Side chain replacements in a minibinder against a Deinococcus sulfocyanin-like protein

A single histidine stood in the binding site, on a helical stretch of the target, with loops supplying leucines, a methionine and several polar side chains to the same surface. The target was a sulfocyanin-like C-terminal domain-containing protein from Deinococcus, and its partner was a minibinder of 71 residues. Every structure and outcome here was computed, and none was confirmed by experiment.

The target sequence was: MNKTANMLILLTAVGLGTGAAHVNHPPTSHAPLLRSDAAKKTASLSLVAGSNQSNAGLNFNGKHGGQSTLTVPLGWTVELHYRNAGTMPHSVVVVEAPSKGMAQKLPLKFSEASAAFTGAHSKNVTGGVGRTVPTEMVSFTANKAGDYLIACGVTGHALGGQYLKLHVNAQARVATLTEAPVTKL

The starting binder was: SEEEIKEIKAAIADDEEKLKLLGELIDKYEGKKANGTITTSEDGYLNILKRLYAEFMQEYIDAKALLAAVQ

The two are predicted to dock like this:
């Protein structure tokens, strides 16, 4: 019975043994928002609605208006570790991007039926949930290449800028997150 | 062309729906502001709603004028 702890954390002890199976994990001073695992074909994103007051709290991770783009390889599992840190109700749903790429073409609200991938939504989409609800993992398979939004479905929130871009790319081999600077007023 | 007219009419209908629902939300939060129950977050949201309303109103006006010019 071999319960090898995956010691992916930097080891400072010199106790070299046969248990050093995963020696190439990076040293970290703080965790990134995105973890890309090509071996498991999984992209895991920390997604915090209303993480600060940017855009009246209509943000994910302090970004709005498509300032963030998550790019994932076609066929990968996407895990959104969602929570609401804001004072207004929020939700998450992954929807098809408007055909013209214009935010003003978004509907005022979304429902779970708006999801572009099976299960790609929080439990409460249109009504949202408050900050006291525990972290929710939203998981889906990115099985259709194209452009999408990871959006809040609460009335007026996505149209007011509460979304990230999601690009599902048949040629990508790793997941990436591109963000604009937060300091623009 | 007929396709351009269809697109203009669709944009007008979309703007009308958005203006109606944004107007209802604005009225709600203006009411809270007037009676002193509005929160700081809600006041910021009200400002966003007003900006969106003004943007869609201008788009609506422009689309109506364009439709009149091409019919």

Two binder helices faced the site. On the first, K18 hydrogen bonded to the backbone of target Q104 and L106, and joined L21 and L22 around target L108. On the second, S41, Y45, I48, L52 and F56 formed a stripe running from target T87 to target L159. Each mutant was made from the running best and compared with it.

S to I at position 41, applied to the starting binder, yielded a tighter predicted binder. The serine had hydrogen bonded to target T87. Isoleucine gave up that bond and settled against target Q53, A56 and M88, which suggested that covering this partly nonpolar patch was worth more than the polar contact. The replacement was carried forward.

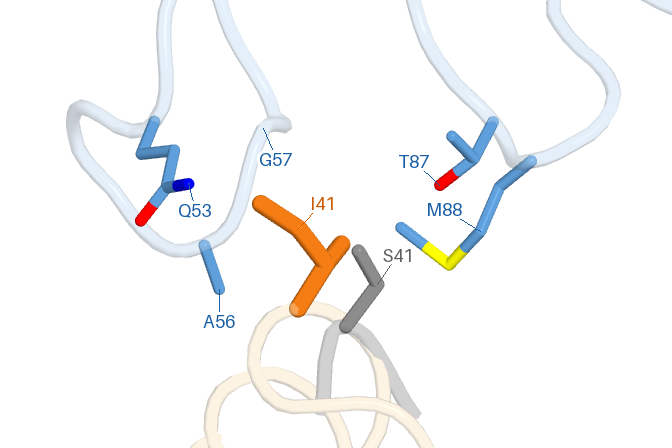
S to I at position 41, with the old side chain gray, the new one orange, and target Q53, A56, T87 and M88 blue. In every panel, a dashed line is a polar contact in that particular model; the text follows the consensus of the predictions, so the two can differ.

The next mutant combined I to N at position 41, Y to E at position 45 and E to D at position 55, and the predicted verdict was detrimental. The pose shifted, and binder N41 met target P89 in place of the isoleucine's patch. Binder Y45 had lain against target L58, M88 and H157 and hydrogen bonded to the T155 backbone, whereas glutamate offered only a hydrogen bond to H157. Binder D55 made no lasting contact. Lost nonpolar packing was a plausible cause, though no single replacement could be blamed.

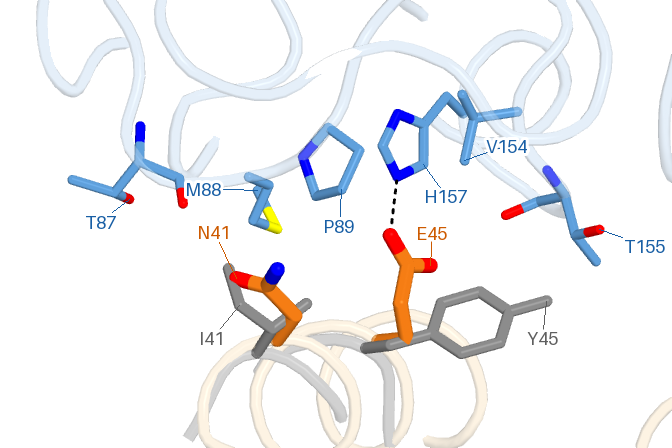
Y to E at position 45 and I to N at position 41 near target M88, P89 and H157, with the old binder laid onto the new pose.

Introducing Y to T at position 45 lowered predicted binding sharply. The binder could no longer be placed reliably on the target. Threonine kept a hydroxyl, but was probably too short to reach the backbone of target T155 or to cover L58, M88 and H157 as the ring had.

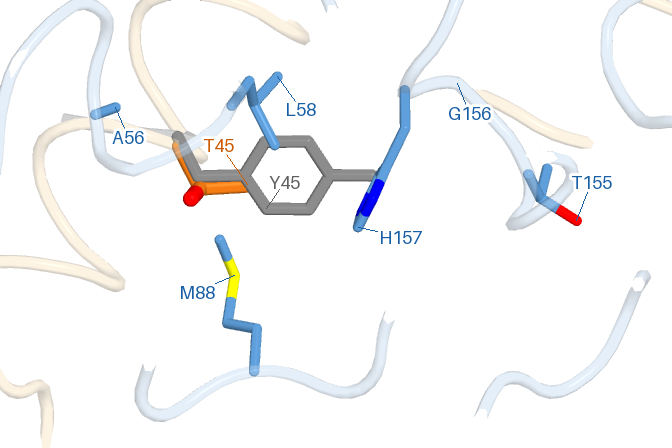
Y to T at position 45, laid onto the earlier pose, with target L58, M88, T155 and H157.

F to T at position 56 was expected to leave the complex essentially unchanged. The phenylalanine had rested on target L159, and threonine made no stable contact. That packing seemed dispensable, perhaps because binder L52 also covered L159. The running best kept F56.

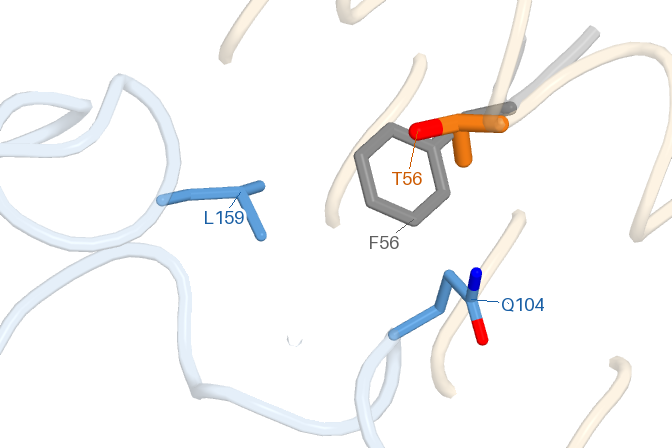
F to T at position 56, beside target Q104 and L159.

E to D at position 55, on its own, yielded a binder predicted to be about equal to the running best. Both acids merely grazed target Q104, so shortening the side chain had little to disturb. This pointed to positions 41 and 45 as the likelier sources of the earlier triple mutant's loss.

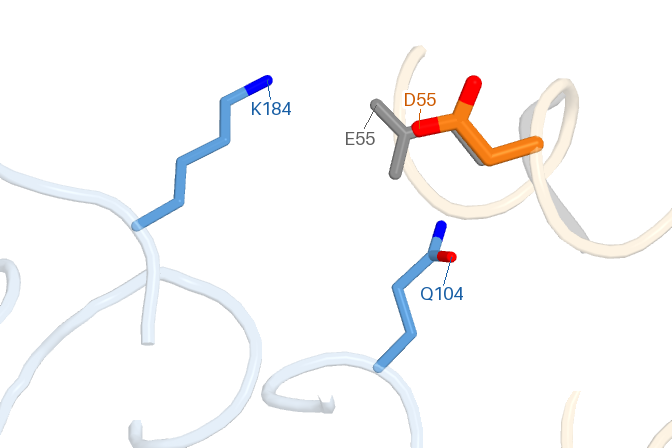
E to D at position 55, with target Q104 and K184.

For F to V at position 56, the computed verdict was inconsequential. Valine lost the ring's contact with target L159, while binder L52 picked up target G160. A small side chain had now been tolerated here whether polar or nonpolar, and the running best stayed as it was.

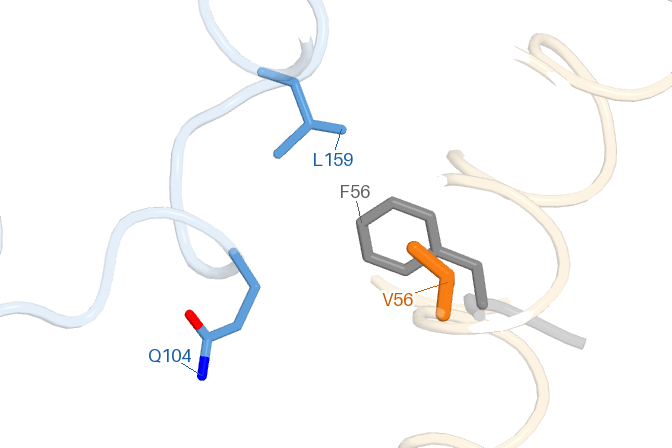
F to V at position 56, near target Q104 and L159.

Introducing Y to I at position 45 greatly lowered predicted binding. The binder took a different pose, in which the isoleucine had no consistent hold on the target. Hydrophobicity alone was apparently not enough, and the surface around target H157 seemed to need tyrosine's reach, its flat ring, its hydroxyl or some combination of them.

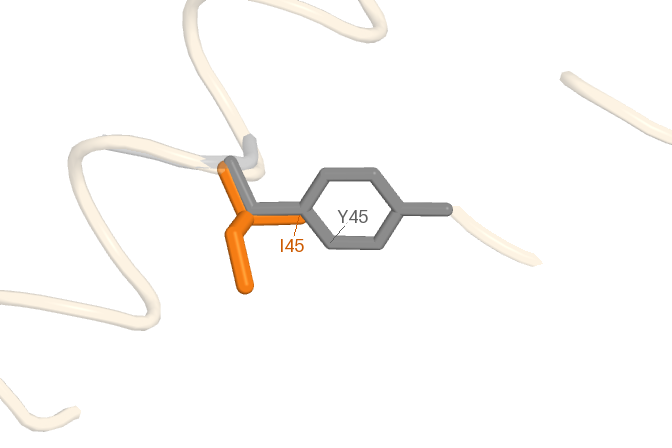
Y to I at position 45, with the old binder laid onto the new pose and no target residue close enough to draw.

Together, K to E at position 18, L to F at position 22 and F to I at position 56 were expected to weaken the complex severely. In the running best, K18 had bonded to the backbone of target L106 and leaned on P107. Glutamate instead formed a salt bridge with target K105, as did binder D15. Binder F22 kept target L108 and added G156 and L159, while binder I56 let go of L159. The new contacts did not save the mutant. One possible reason was that a carboxylate could not replace lysine as a donor to a backbone carbonyl, but the replacements were not separated.

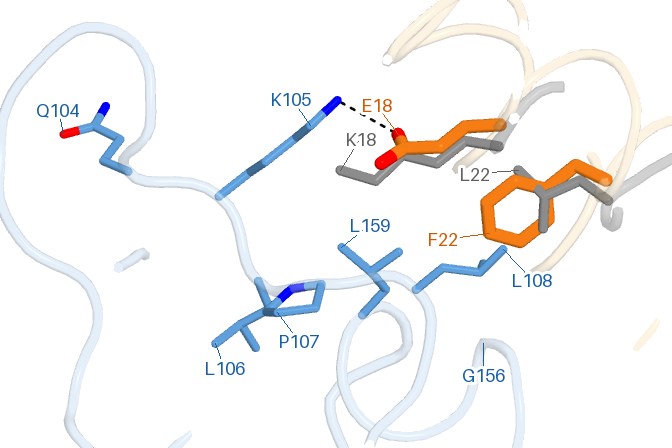
K to E at position 18 and L to F at position 22, with target K105, L106, P107, L108, G156 and L159.

I to A at position 48 yielded a far looser predicted binder. The isoleucine, a helical turn from binder Y45, had sat against target N55, and with alanine no dependable pose emerged. A lone methyl group probably left the middle of the interface underfilled.

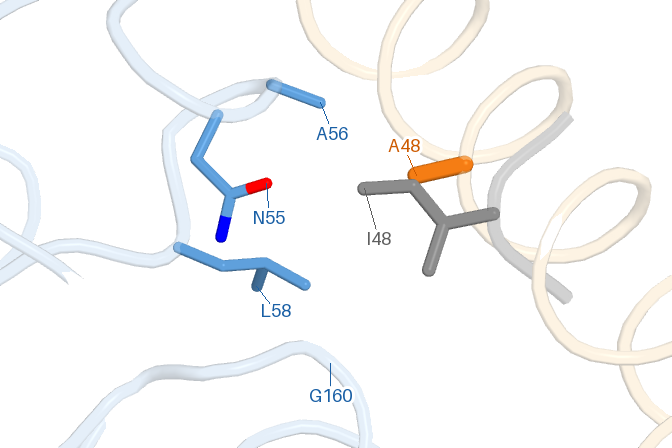
I to A at position 48, among target N55, A56, L58 and G160.

Another mutant carried G to K at position 31, T to Q at position 40 and D to E at position 62, and its predicted effect was negligible. Positions 31 and 62 had no persistent contact with the target before or after, and binder Q40 only brushed target Q53. These positions seemed to lie outside the working interface, and the replacements were not kept.

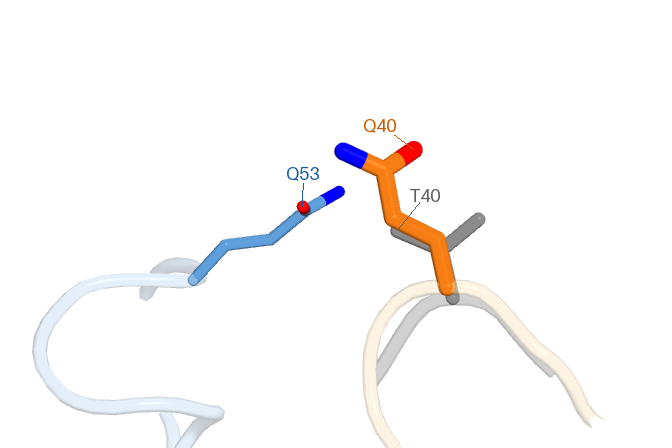
T to Q at position 40, beside target Q53.

Introducing I to L at position 48 lowered modelled binding by a wide margin. Leucine touched target G160, where isoleucine had touched N55. The two side chains had the same size and similar greasiness but branched at different carbons, so the fit here appeared to depend on shape as well as bulk.

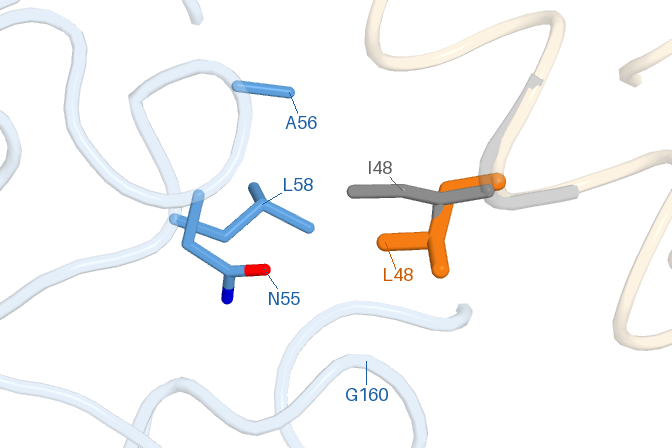
I to L at position 48, with target N55, A56, L58 and G160.

The combination of L to V at position 21, F to T at position 56 and E to D at position 59 was expected to strengthen the complex greatly. Valine stayed on target L108, and threonine again gave up target L159. Binder E59 had scarcely met target K105, but the shorter aspartate formed a salt bridge with it. Elsewhere, binder K18 gained target L159, while binder L22 and L25 released target L108 and T155, respectively. The salt bridge was an attractive explanation, and the threonine alone had been neutral, but neither V21 nor D59 was tested singly. All three replacements joined I41 in the running best.

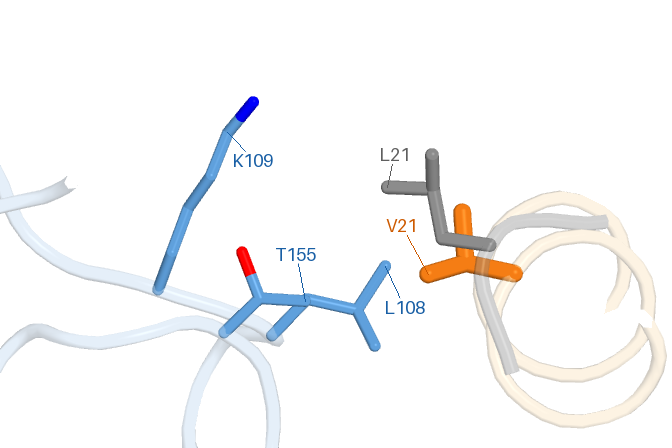
L to V at position 21, with target L108, K109 and T155.

K to W at position 18, V to M at position 21 and I to T at position 41, applied to this new running best, yielded a much looser predicted binder. Tryptophan spread over target K105, P107, L108 and L159 but lacked lysine's bond to the L106 backbone. Methionine reached target K109 as well as L108. Threonine hydrogen bonded to target Q53 and kept M88, but lost A56. The larger side chains on the first helix may have failed to repay the missing backbone bond or the thinner packing at position 41.

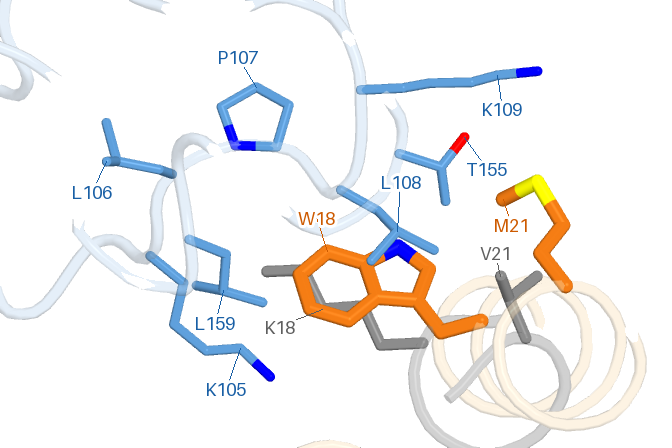
K to W at position 18 and V to M at position 21, with target K105, L106, P107, L108, K109 and L159.

For K to N at position 18, the predicted verdict was detrimental. Asparagine retained target L108 but lost P107, L159 and the hydrogen bond to the L106 backbone, although binder L22 regained L108. This single replacement suggested that lysine's length mattered, letting its carbon chain lie along nonpolar residues while its amino group reached the backbone.

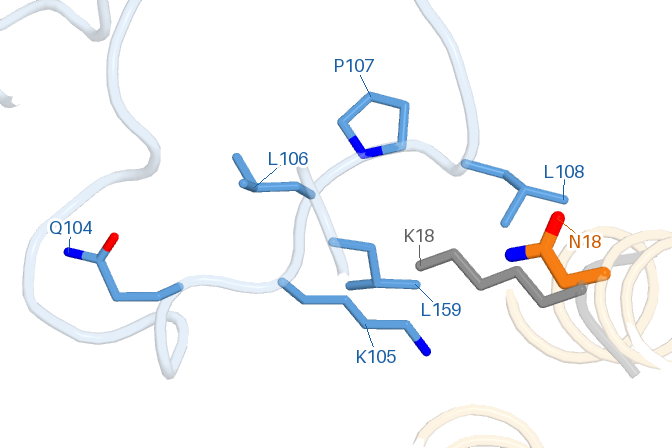
K to N at position 18, near target L106, P107, L108 and L159.

Introducing I to F at position 41, L to H at position 52 and D to N at position 59 cut predicted binding steeply. No trustworthy pose remained, so there were no new contacts to explain the result. The ring might have crowded target Q53, A56 and M88, histidine was a more polar partner for target L159, and asparagine removed the charge that had paired with target K105. Any of these could have contributed.

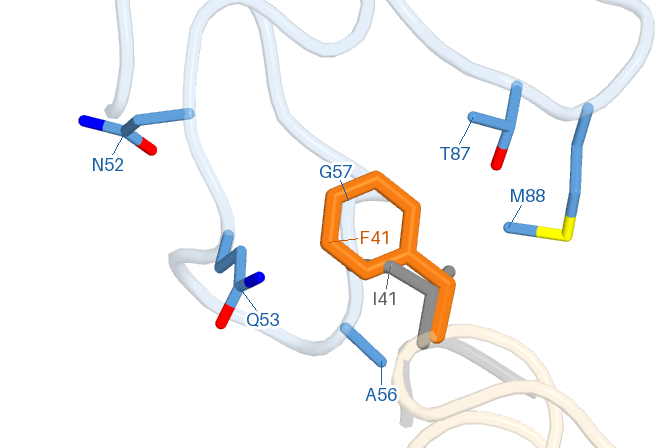
I to F at position 41, with target Q53, A56, T87 and M88.

I to A at position 48, now made in the running best that carried V21, T56 and D59, was expected to weaken the complex greatly. Alanine lost target N55 and found no other partner, and binder I41 slipped off target A56. Binder L22 and L52 gained target L108 and G160, respectively, without making up the difference. The preference for isoleucine thus held in both backgrounds.

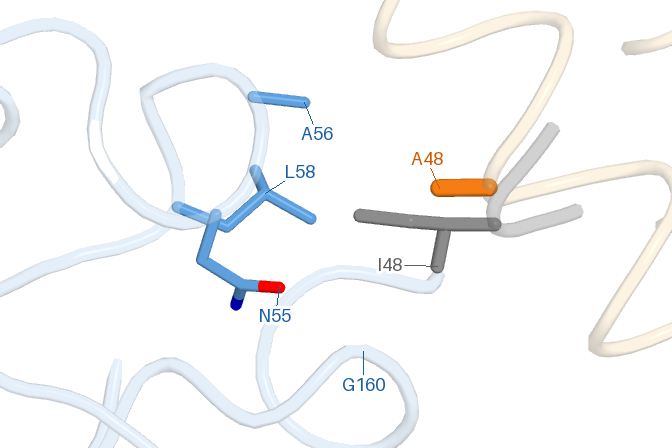
I to A at position 48, beside target N55, A56, L58 and G160.

K to F at position 18, I to Q at position 41 and I to Y at position 48 yielded a binder predicted to be far looser. The pose shifted, and phenylalanine kept only target L108. Glutamine hydrogen bonded to target T87 and the N52 backbone, and tyrosine left target N55 to bond with the G160 backbone. Binder T39 and E42 also came against target T87 and M88. These gains apparently could not offset losing K18 and I48, each of which had been costly to replace alone.

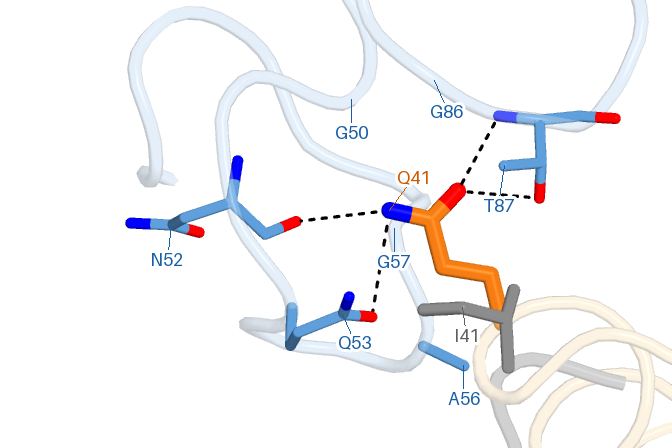
I to Q at position 41, with target N52, Q53, A56, G57 and T87.

The best design overall therefore carried L to V at position 21, S to I at position 41, F to T at position 56 and E to D at position 59. It was predicted to bind far better than the start, with a confidently modelled interface.

Its sequence was: SEEEIKEIKAAIADDEEKLKVLGELIDKYEGKKANGTITTIEDGYLNILKRLYAETMQDYIDAKALLAAVQ

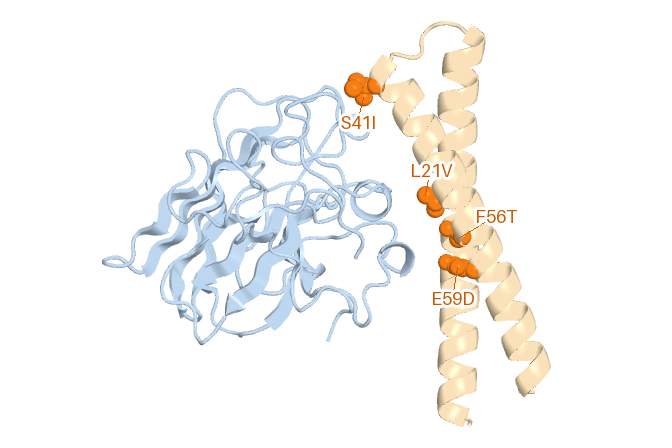
The whole final complex, with the target pale blue, the binder pale orange and the side chains that differ from the start as orange spheres.

Against this target, the predictions favored an interface centered on two binder residues: a tyrosine at position 45, covering target L58, M88 and H157 and bonding to the T155 backbone, and an isoleucine at position 48, fitted against target N55. They preferred isoleucine to serine at position 41, over target Q53, A56 and M88, and a long lysine at position 18 that reached the backbone of target L106. The best design also placed valine at position 21 on target L108, leucine at position 52 on target L159 and aspartate at position 59 opposite target K105, though their separate contributions were not established.

Binder positions 31, 40, 55, 56 and 62 tolerated the replacements tried. The predictions argued against removing the ring at position 45, shrinking or reshaping the isoleucine at position 48, and trading away the lysine at position 18, even when the mutant gained new contacts in return.